# Recognizing the strands and loops of a DUF7000 domain

How can a small helical protein grip a surface that is part hydrophobic and part polar? This site on a DUF7000 domain-containing protein mixes aromatic rings and small side chains on its strands with serine-rich loops and scattered charges. Covering it means displacing water, and polar groups that lose water need new partners.

Target sequence: MGSFADSMKIYQAQLQRGHIQEAYQGLMAYFRDLRAHFKQAYQEVSVSSSIYYGYMDMTYFALVPPSLQRRKLKIAIVFVHELFRFEVWLSGANRDVQTKTWRWLKESGWQKYSLASNPSAVDYVIDHVLVEAPDFRDLDALTEQIESGTLAFIREVESFFAVERGYNQSSEQS

Starting minibinder: DSEIVDAGFSLYYFLKRNGVSPRIRQALLNIIGALIMLFAPPEERAAYRSELFYAFMAEADDDDDDD

Predicted starting complex, target first:
């Protein structure tokens, strides 16, 4: 009896109960509501028009506050399915911006949130766990946790860039 | 099977260059996610997922239409 056959038996049993379908549909609906909440509440923040739903890997949408847009940086609110948690990421608009930003943060002594150990291996320069063990019984409270953590994350990033503004960045896009 | 994923990205950038609405472009990015899972060789999936992520994040720049 192979591991694939065992996995298919488990899959059949869970599908027959219906809970997996309800959970997946509910999670995607919740994520759409979460995106809509940010879009409505923060009119000056650019929000992606939709969500990347994913395939049991990651579900996410993008936020771009004006201060980060000027630096070609973006925020993602991410649900990491395997780790079953919400995260917030600071990412560059492309790999070049990501590498340059990562190096600048490292050399400037960034310590507040986790700096990626290898920015070529991940899609963020900074990540932070917003909700380690999400409680889906109270979606208003969950949204409050995500929103509060996201705003704090953005403020810390913006504050660090504001303090470091004195550095002369004469290179293009510096 | 990388050819199918590459074709998906080529279509996405064609649509973006020609001003097709953000909702349609983002729907195509979601489809490309499925193409990666189904057709990309395992050793190439991380790179394709990364390309997809950056393309999706770019949709939040000056394309701020509301649903």
């Amino acid at each position: 009896m192979g591991s694939f056959a065992d996995s298919m038996k488990i899959y059949q049993a869970q599908l027959q109960r219906g809970h997996i379908q309800e959970a997946y549909q509910g999670l995607m609906a919740y994520f759409r509501d979460l995106r809509a909440h940010f879009k409505q509440a923060y009119q000056e923040v650019s929000v992606s028009s939709s969500i990347y739903y994913g395939y049991m890997d990651m579900t996410y949408f993008a936020l771009v506050p004006p201060s980060l847009q000027r630096r070609k940086l973006k925020i993602a609110i991410v649900f990491v399915h395997e780790l079953f948690r919400f995260e917030v990421w600071l990412s560059g608009a492309n790999r070049d911006v990501q590498t340059k930003t990562w190096r600048w943060l490292k050399e400037s002594g960034w310590q507040k949130y986790s700096l990626a150990s290898n920015p070529s291996a991940v899609d963020y320069v900074i990540d932070h766990v917003l909700v380690e063990a999400p409680d889906f019984r109270d979606l208003d409270a969950l949204t409050e946790q995500i929103e509060s953590g996201t705003l704090a994350f953005i403020r810390e990033v913006e504050s660090f860039f504001a303090v470091e503004r004195g550095y002369n960045q004469s290179s293009e896009q510096s | 099977d990388s050819e199918i994923v590459d074709a998906g990205f080529s279509l996405y950038y064609f649509l973006k260059r020609n001003g097709v609405s953000p909702r349609i472009r983002q729907a195509l990015l979601n489809i490309i996610g499925a193409l990666i899972m189904l057709f990309a060789p395992p050793e190439e999936r991380a790179a394709y997922r990364s390309e997809l992520f950056y393309a999706f994040m770019a949709e939040a720049d000056d394309d701020d239409d509301d649903d």

All structures and binding effects here are computed predictions and may be mistaken. Each mutant is compared with the baseline, the best design so far.

## 1. Positions 49, 52 and 67

The binder changes R to A at position 49, L to F at 52 and D to A at 67. Predicted affinity falls sharply. Alanine gives up the salt bridge to target D57, a plausible cause, though the mutations are not separated. F52 lies against target Y52 as leucine did, and position 67 stays clear of the target.

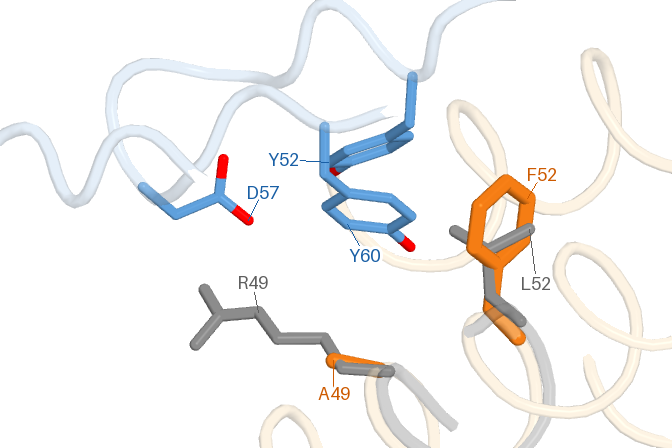
L to F at 52 and R to A at 49 near target Y52, D57 and Y60, with old side chains gray, new ones orange and target residues blue. The close-ups each come from a single predicted structure, whose polar contacts are dashed; some don't hold up in repeat predictions, and the text doesn't count them.

## 2. Position 60

With A to M at position 60, predicted affinity holds steady. Alanine meets target S48 and A62, and methionine also reaches S46, V47, V64 and K74. Binder M57, however, loses target A76, which may offset the wider coverage. The baseline stays.

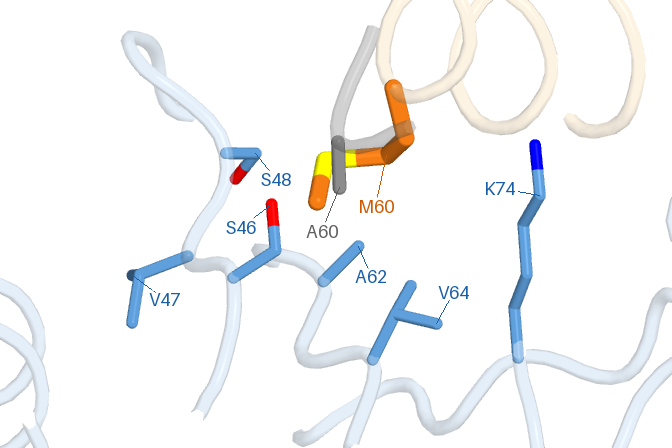
A to M at 60 among target S46, V47, S48, A62, V64 and K74.

## 3. Positions 30 and 58

N to G at position 30 comes with A to S at 58, and predicted affinity drops steeply. The asparagine hydrogen-bonds to the backbone of target I51 and Y53 and rests against Y52. Glycine loses these contacts and can also weaken a helix, making it the likelier cause. Either residue at 58 only grazes target K74.

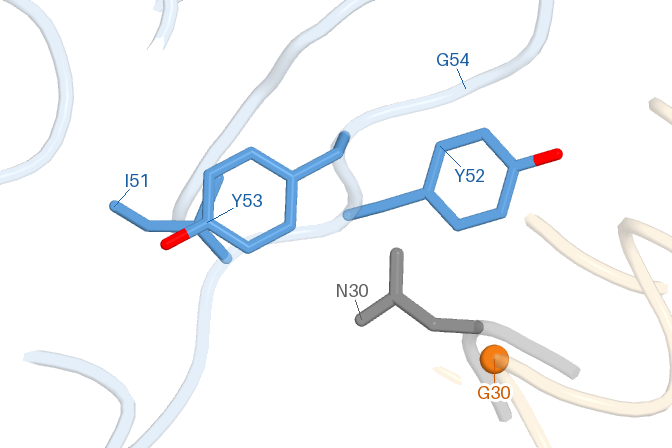
N to G at 30 beside target I51, Y52 and Y53.

## 4. Positions 50, 61 and 64

This mutant carries S to F at position 50, D to S at 61 and D to L at 64. Predicted affinity falls a long way. Phenylalanine covers target R95, V122 and D123 but cannot replace serine's hydrogen bonds to R95 and D123. The salt bridge from binder 61 to target K74 also goes, while L64 finds no partner. Either polar loss could be responsible.

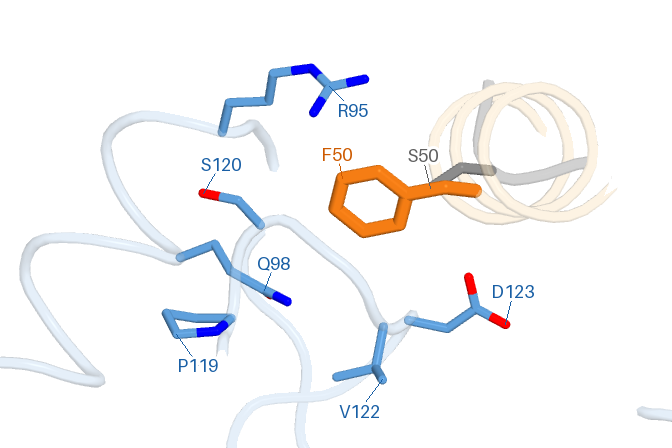
S to F at 50 near target R95, V122 and D123.

## 5. Positions 53 and 62

F to W at position 53 and D to K at 62 leave predicted affinity about level. Both rings sit among target Y60, A76, W89, S91 and D123. Tryptophan adds hydrogen bonds to S91 and the D123 backbone, which may only repay the cost of shedding water. Binder K62 stays peripheral. Neither mutation is kept.

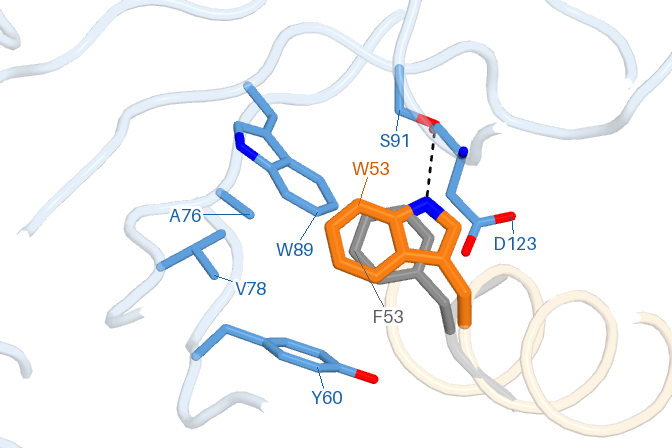
F to W at 53 among target Y60, A76, W89, S91 and D123.

## 6. Position 30

Predicted affinity hardly moves with N to Q at position 30. The longer amide preserves the hydrogen bonds to the backbone of target I51 and Y53, suggesting that the functional group matters more than its exact reach. The baseline retains asparagine.

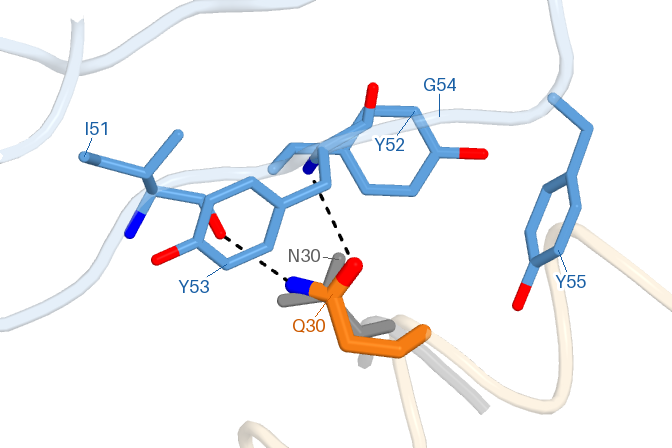
N to Q at 30 alongside target I51, Y52, Y53 and Y55.

## 7. Position 64

After D to N at position 64, predicted affinity is essentially unchanged. Aspartate has no lasting partner, whereas the new residue touches target S46 and forms a backbone hydrogen bond with K39. Contacts from a presumably mobile tail may be worth little, and the mutation is dropped.

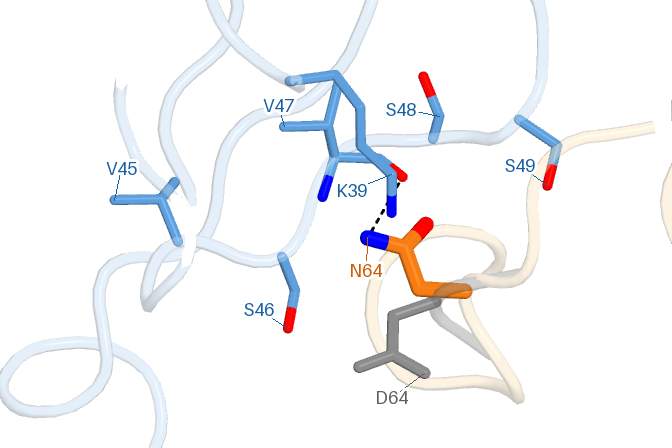
D to N at 64 near target K39 and S46.

## 8. Positions 37, 52 and 54

The mutations are M to E at position 37, L to M at 52 and Y to Q at 54. Predicted affinity falls heavily. Glutamate still meets target Y55 but brings negative charge close to D57, so repulsion is a reasonable suspect. M52 maintains contact with target Y52. Q54 keeps target R95 but loses N94 and the hydrogen bond to Q98. The share of each mutation is unresolved.

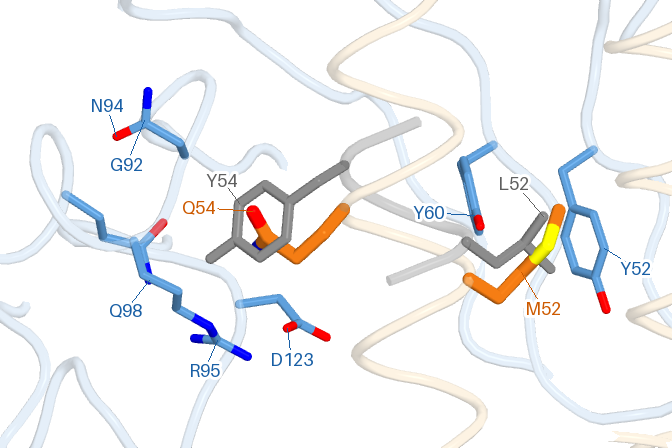
Y to Q at 54 and L to M at 52, with target Y52, N94, R95 and Q98.

## 9. Position 26

With Q to Y at position 26, predicted affinity rises. Glutamine hydrogen-bonds to the backbone of target S49 and S50, whereas tyrosine simply lies against these residues. A broad, rigid ring may cover this loop at less cost than a flexible amide. Binder F56 also gains target F61. This mutant becomes the baseline.

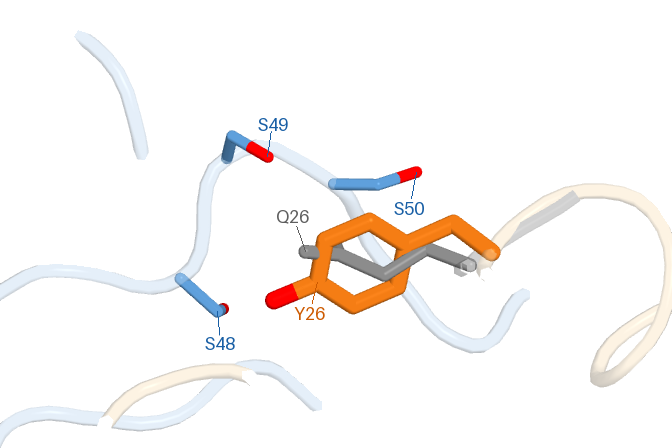
Q to Y at 26 beside target S48, S49 and S50.

## 10. Positions 57 and 60

M to L at position 57 is paired with A to M at 60, and predicted affinity rises. Leucine keeps target K74 but releases A62 and A76, while M60 spreads across target S46, V47, S48, A62, L63 and V64. Since M60 alone was neutral in mutant 2, the shorter neighbor may make room for it, although leucine itself or the presence of Y26 could also account for the gain. Both mutations enter the baseline.

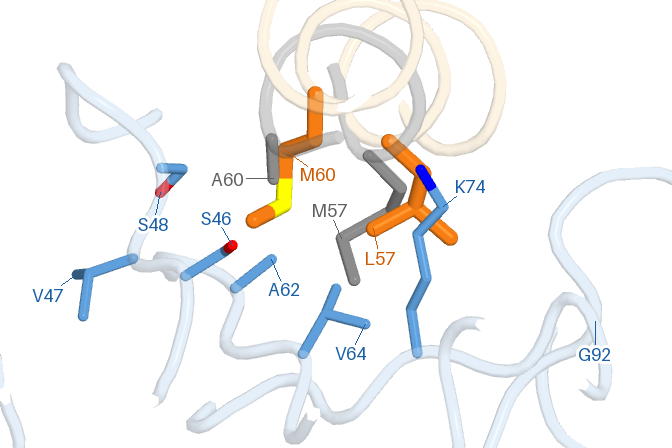
A to M at 60 and M to L at 57, with target S46, V47, S48, A62, V64 and K74.

## 11. Positions 37, 59 and 64

The binder takes M to G at position 37, E to I at 59 and D to T at 64. Predicted affinity rises. Glycine gives up most of the contact with target Y55, and positions 59 and 64 engage nothing consistently, before or after. The contacts do not explain the gain. All three mutations carry forward.

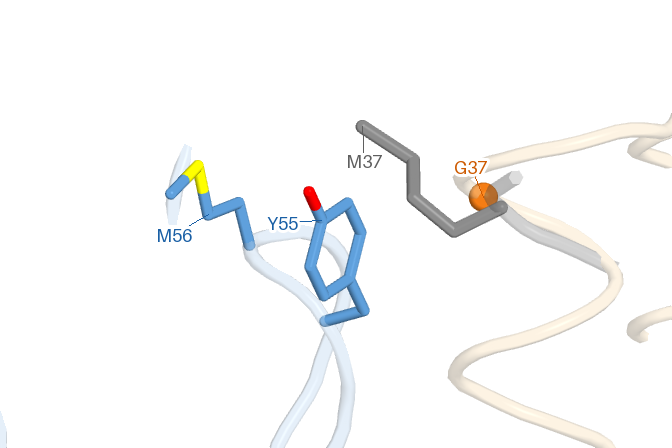
M to G at 37 near target Y55 and M56.

## 12. Positions 11 and 18

L to R at position 11 and N to E at 18 make no appreciable difference to predicted affinity. Both lie on the binder's first helix, where neither old nor new side chains engage the target. The baseline stands.

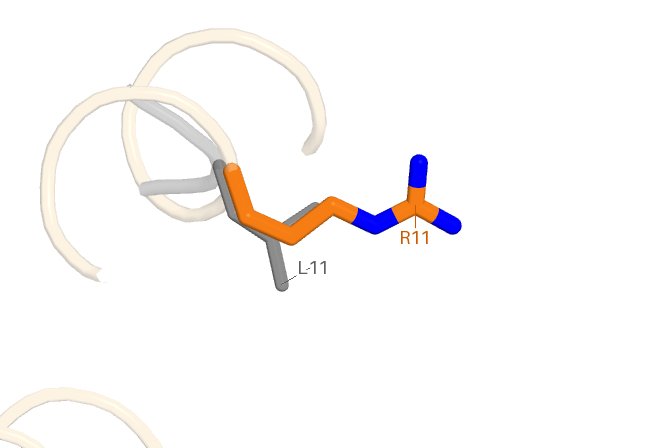
L to R at 11, with no target residue near enough to draw.

## 13. Position 3

For E to A at position 3, predicted affinity stays put. This first-helix charge has no partner on the target, so its removal breaks no interface contact. It is not adopted.

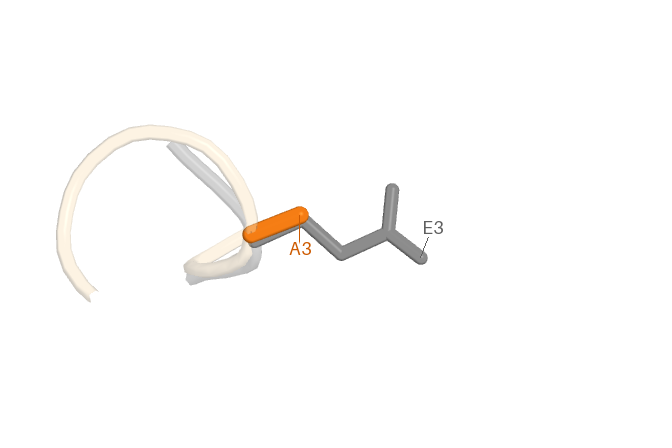
E to A at 3, with no target residue close enough to show.

## 14. Positions 20, 34 and 54

Combining V to A at position 20, A to R at 34 and Y to Q at 54 leaves predicted affinity much the same. Position 20 is off the interface, and arginine leans on target Y55 more fully than alanine. Glutamine loses tyrosine's hydrogen bonds to target Q98 and the D123 backbone. The effects could cancel, or each could be small. None is kept.

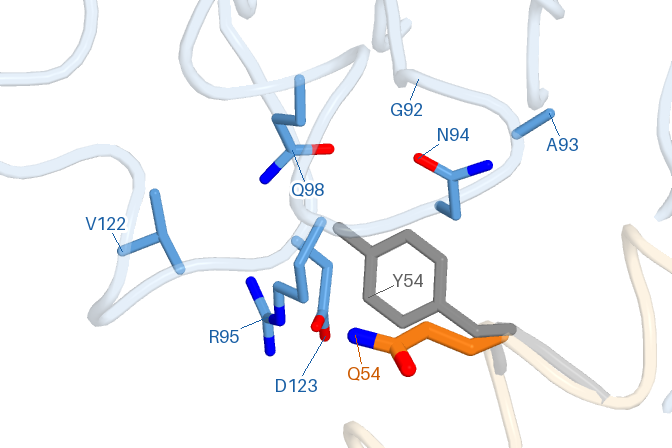
Y to Q at 54 near target N94, R95, Q98 and D123.

## 15. Positions 18 and 34

N to E at position 18 joins A to R at 34, and predicted affinity is flat. E18 is away from the target, while R34 again meets target Y55. Extra contact with this ring apparently adds little, and the baseline is unchanged.

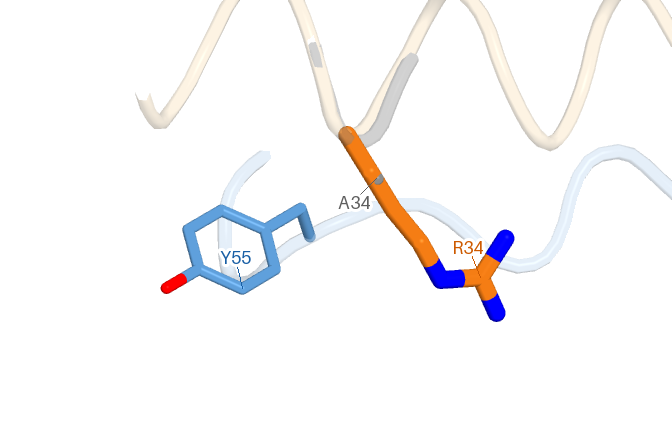
A to R at 34 beside target Y55.

## 16. Position 54

Y to Q at position 54, on its own, leaves predicted affinity about where it was. Tyrosine's contacts with target N94, R95, Q98 and D123 give way to glancing ones. They seem dispensable in this baseline, which points toward the other mutations in mutant 8. Tyrosine stays.

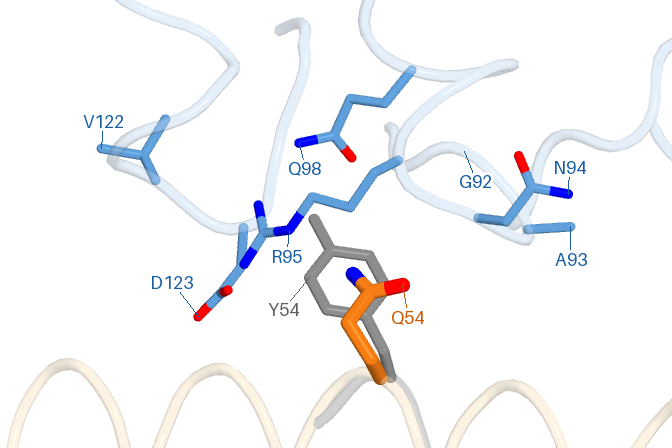
Y to Q at 54, with target G92, A93, N94, Q98 and D123.

## 17. Positions 34, 58 and 60

With A to P at position 34, A to S at 58 and M to A at 60, predicted affinity falls. Alanine at 60 only skims the target patch between S46 and A62 that methionine covers. Proline touches target Y55 but may distort the binder's second helix. S58 still just brushes target K74, though it also appeared in mutant 3 and cannot be cleared. The mutations are discarded.

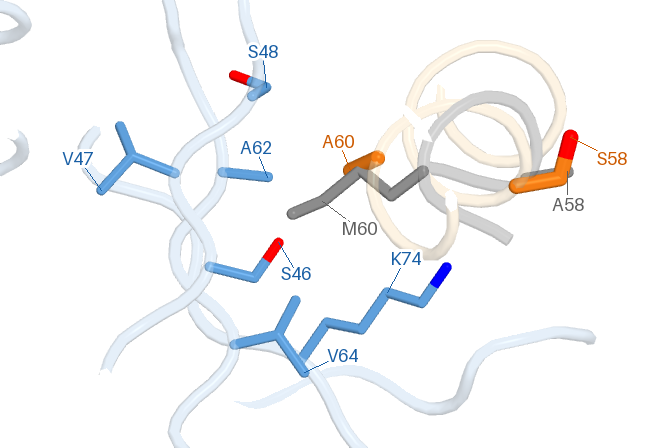
M to A at 60 and A to S at 58, with target S46, S48, A62, V64 and K74.

## What this target wants

The best design is mutant 11, with a confidently modelled interface and predicted affinity far above that of the start. It carries Y26, G37, L57, I59, M60 and T64.

Final sequence: DSEIVDAGFSLYYFLKRNGVSPRIRYALLNIIGALIGLFAPPEERAAYRSELFYAFLAIMDDDTDDD

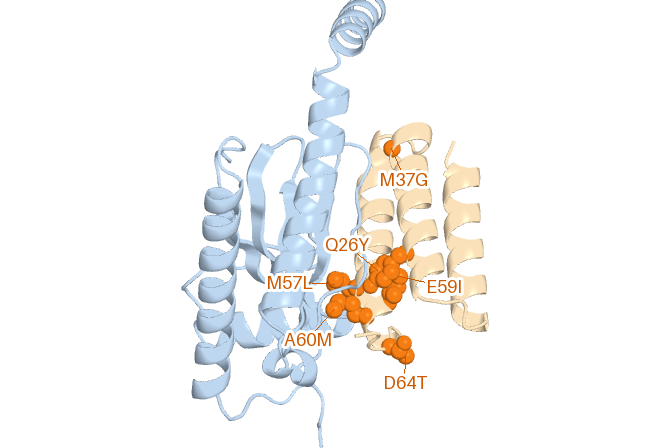
The final complex, with the target pale blue, the binder pale orange and side chains that differ from the start as orange spheres.

The predictions favor a hydrophobic face on the binder's third helix. An aromatic ring at 53, F or W, sits by target Y60 and W89, and F56, never varied, spans target I51, Y52, Y60 and F61. L52 meets target Y52, and L57 paired with M60 covers target K74 and the patch around A62 and V64. On the second helix, the predictions favor tyrosine at 26 over target S49 and S50, and an amide at 30 for the backbone of target I51 and Y53.

They also favor keeping the polar partners: binder R49 for target D57, binder S50 for target R95 and D123, and binder D61 for target K74. Binder position 54 and the tested first-helix positions are more forgiving.

Changes to avoid are removing those partners or the amide at 30, placing an acid at 37 near target D57, and putting proline into the second helix. These cautions are inferences from combined mutations. Extra contacts alone often leave predicted affinity unchanged.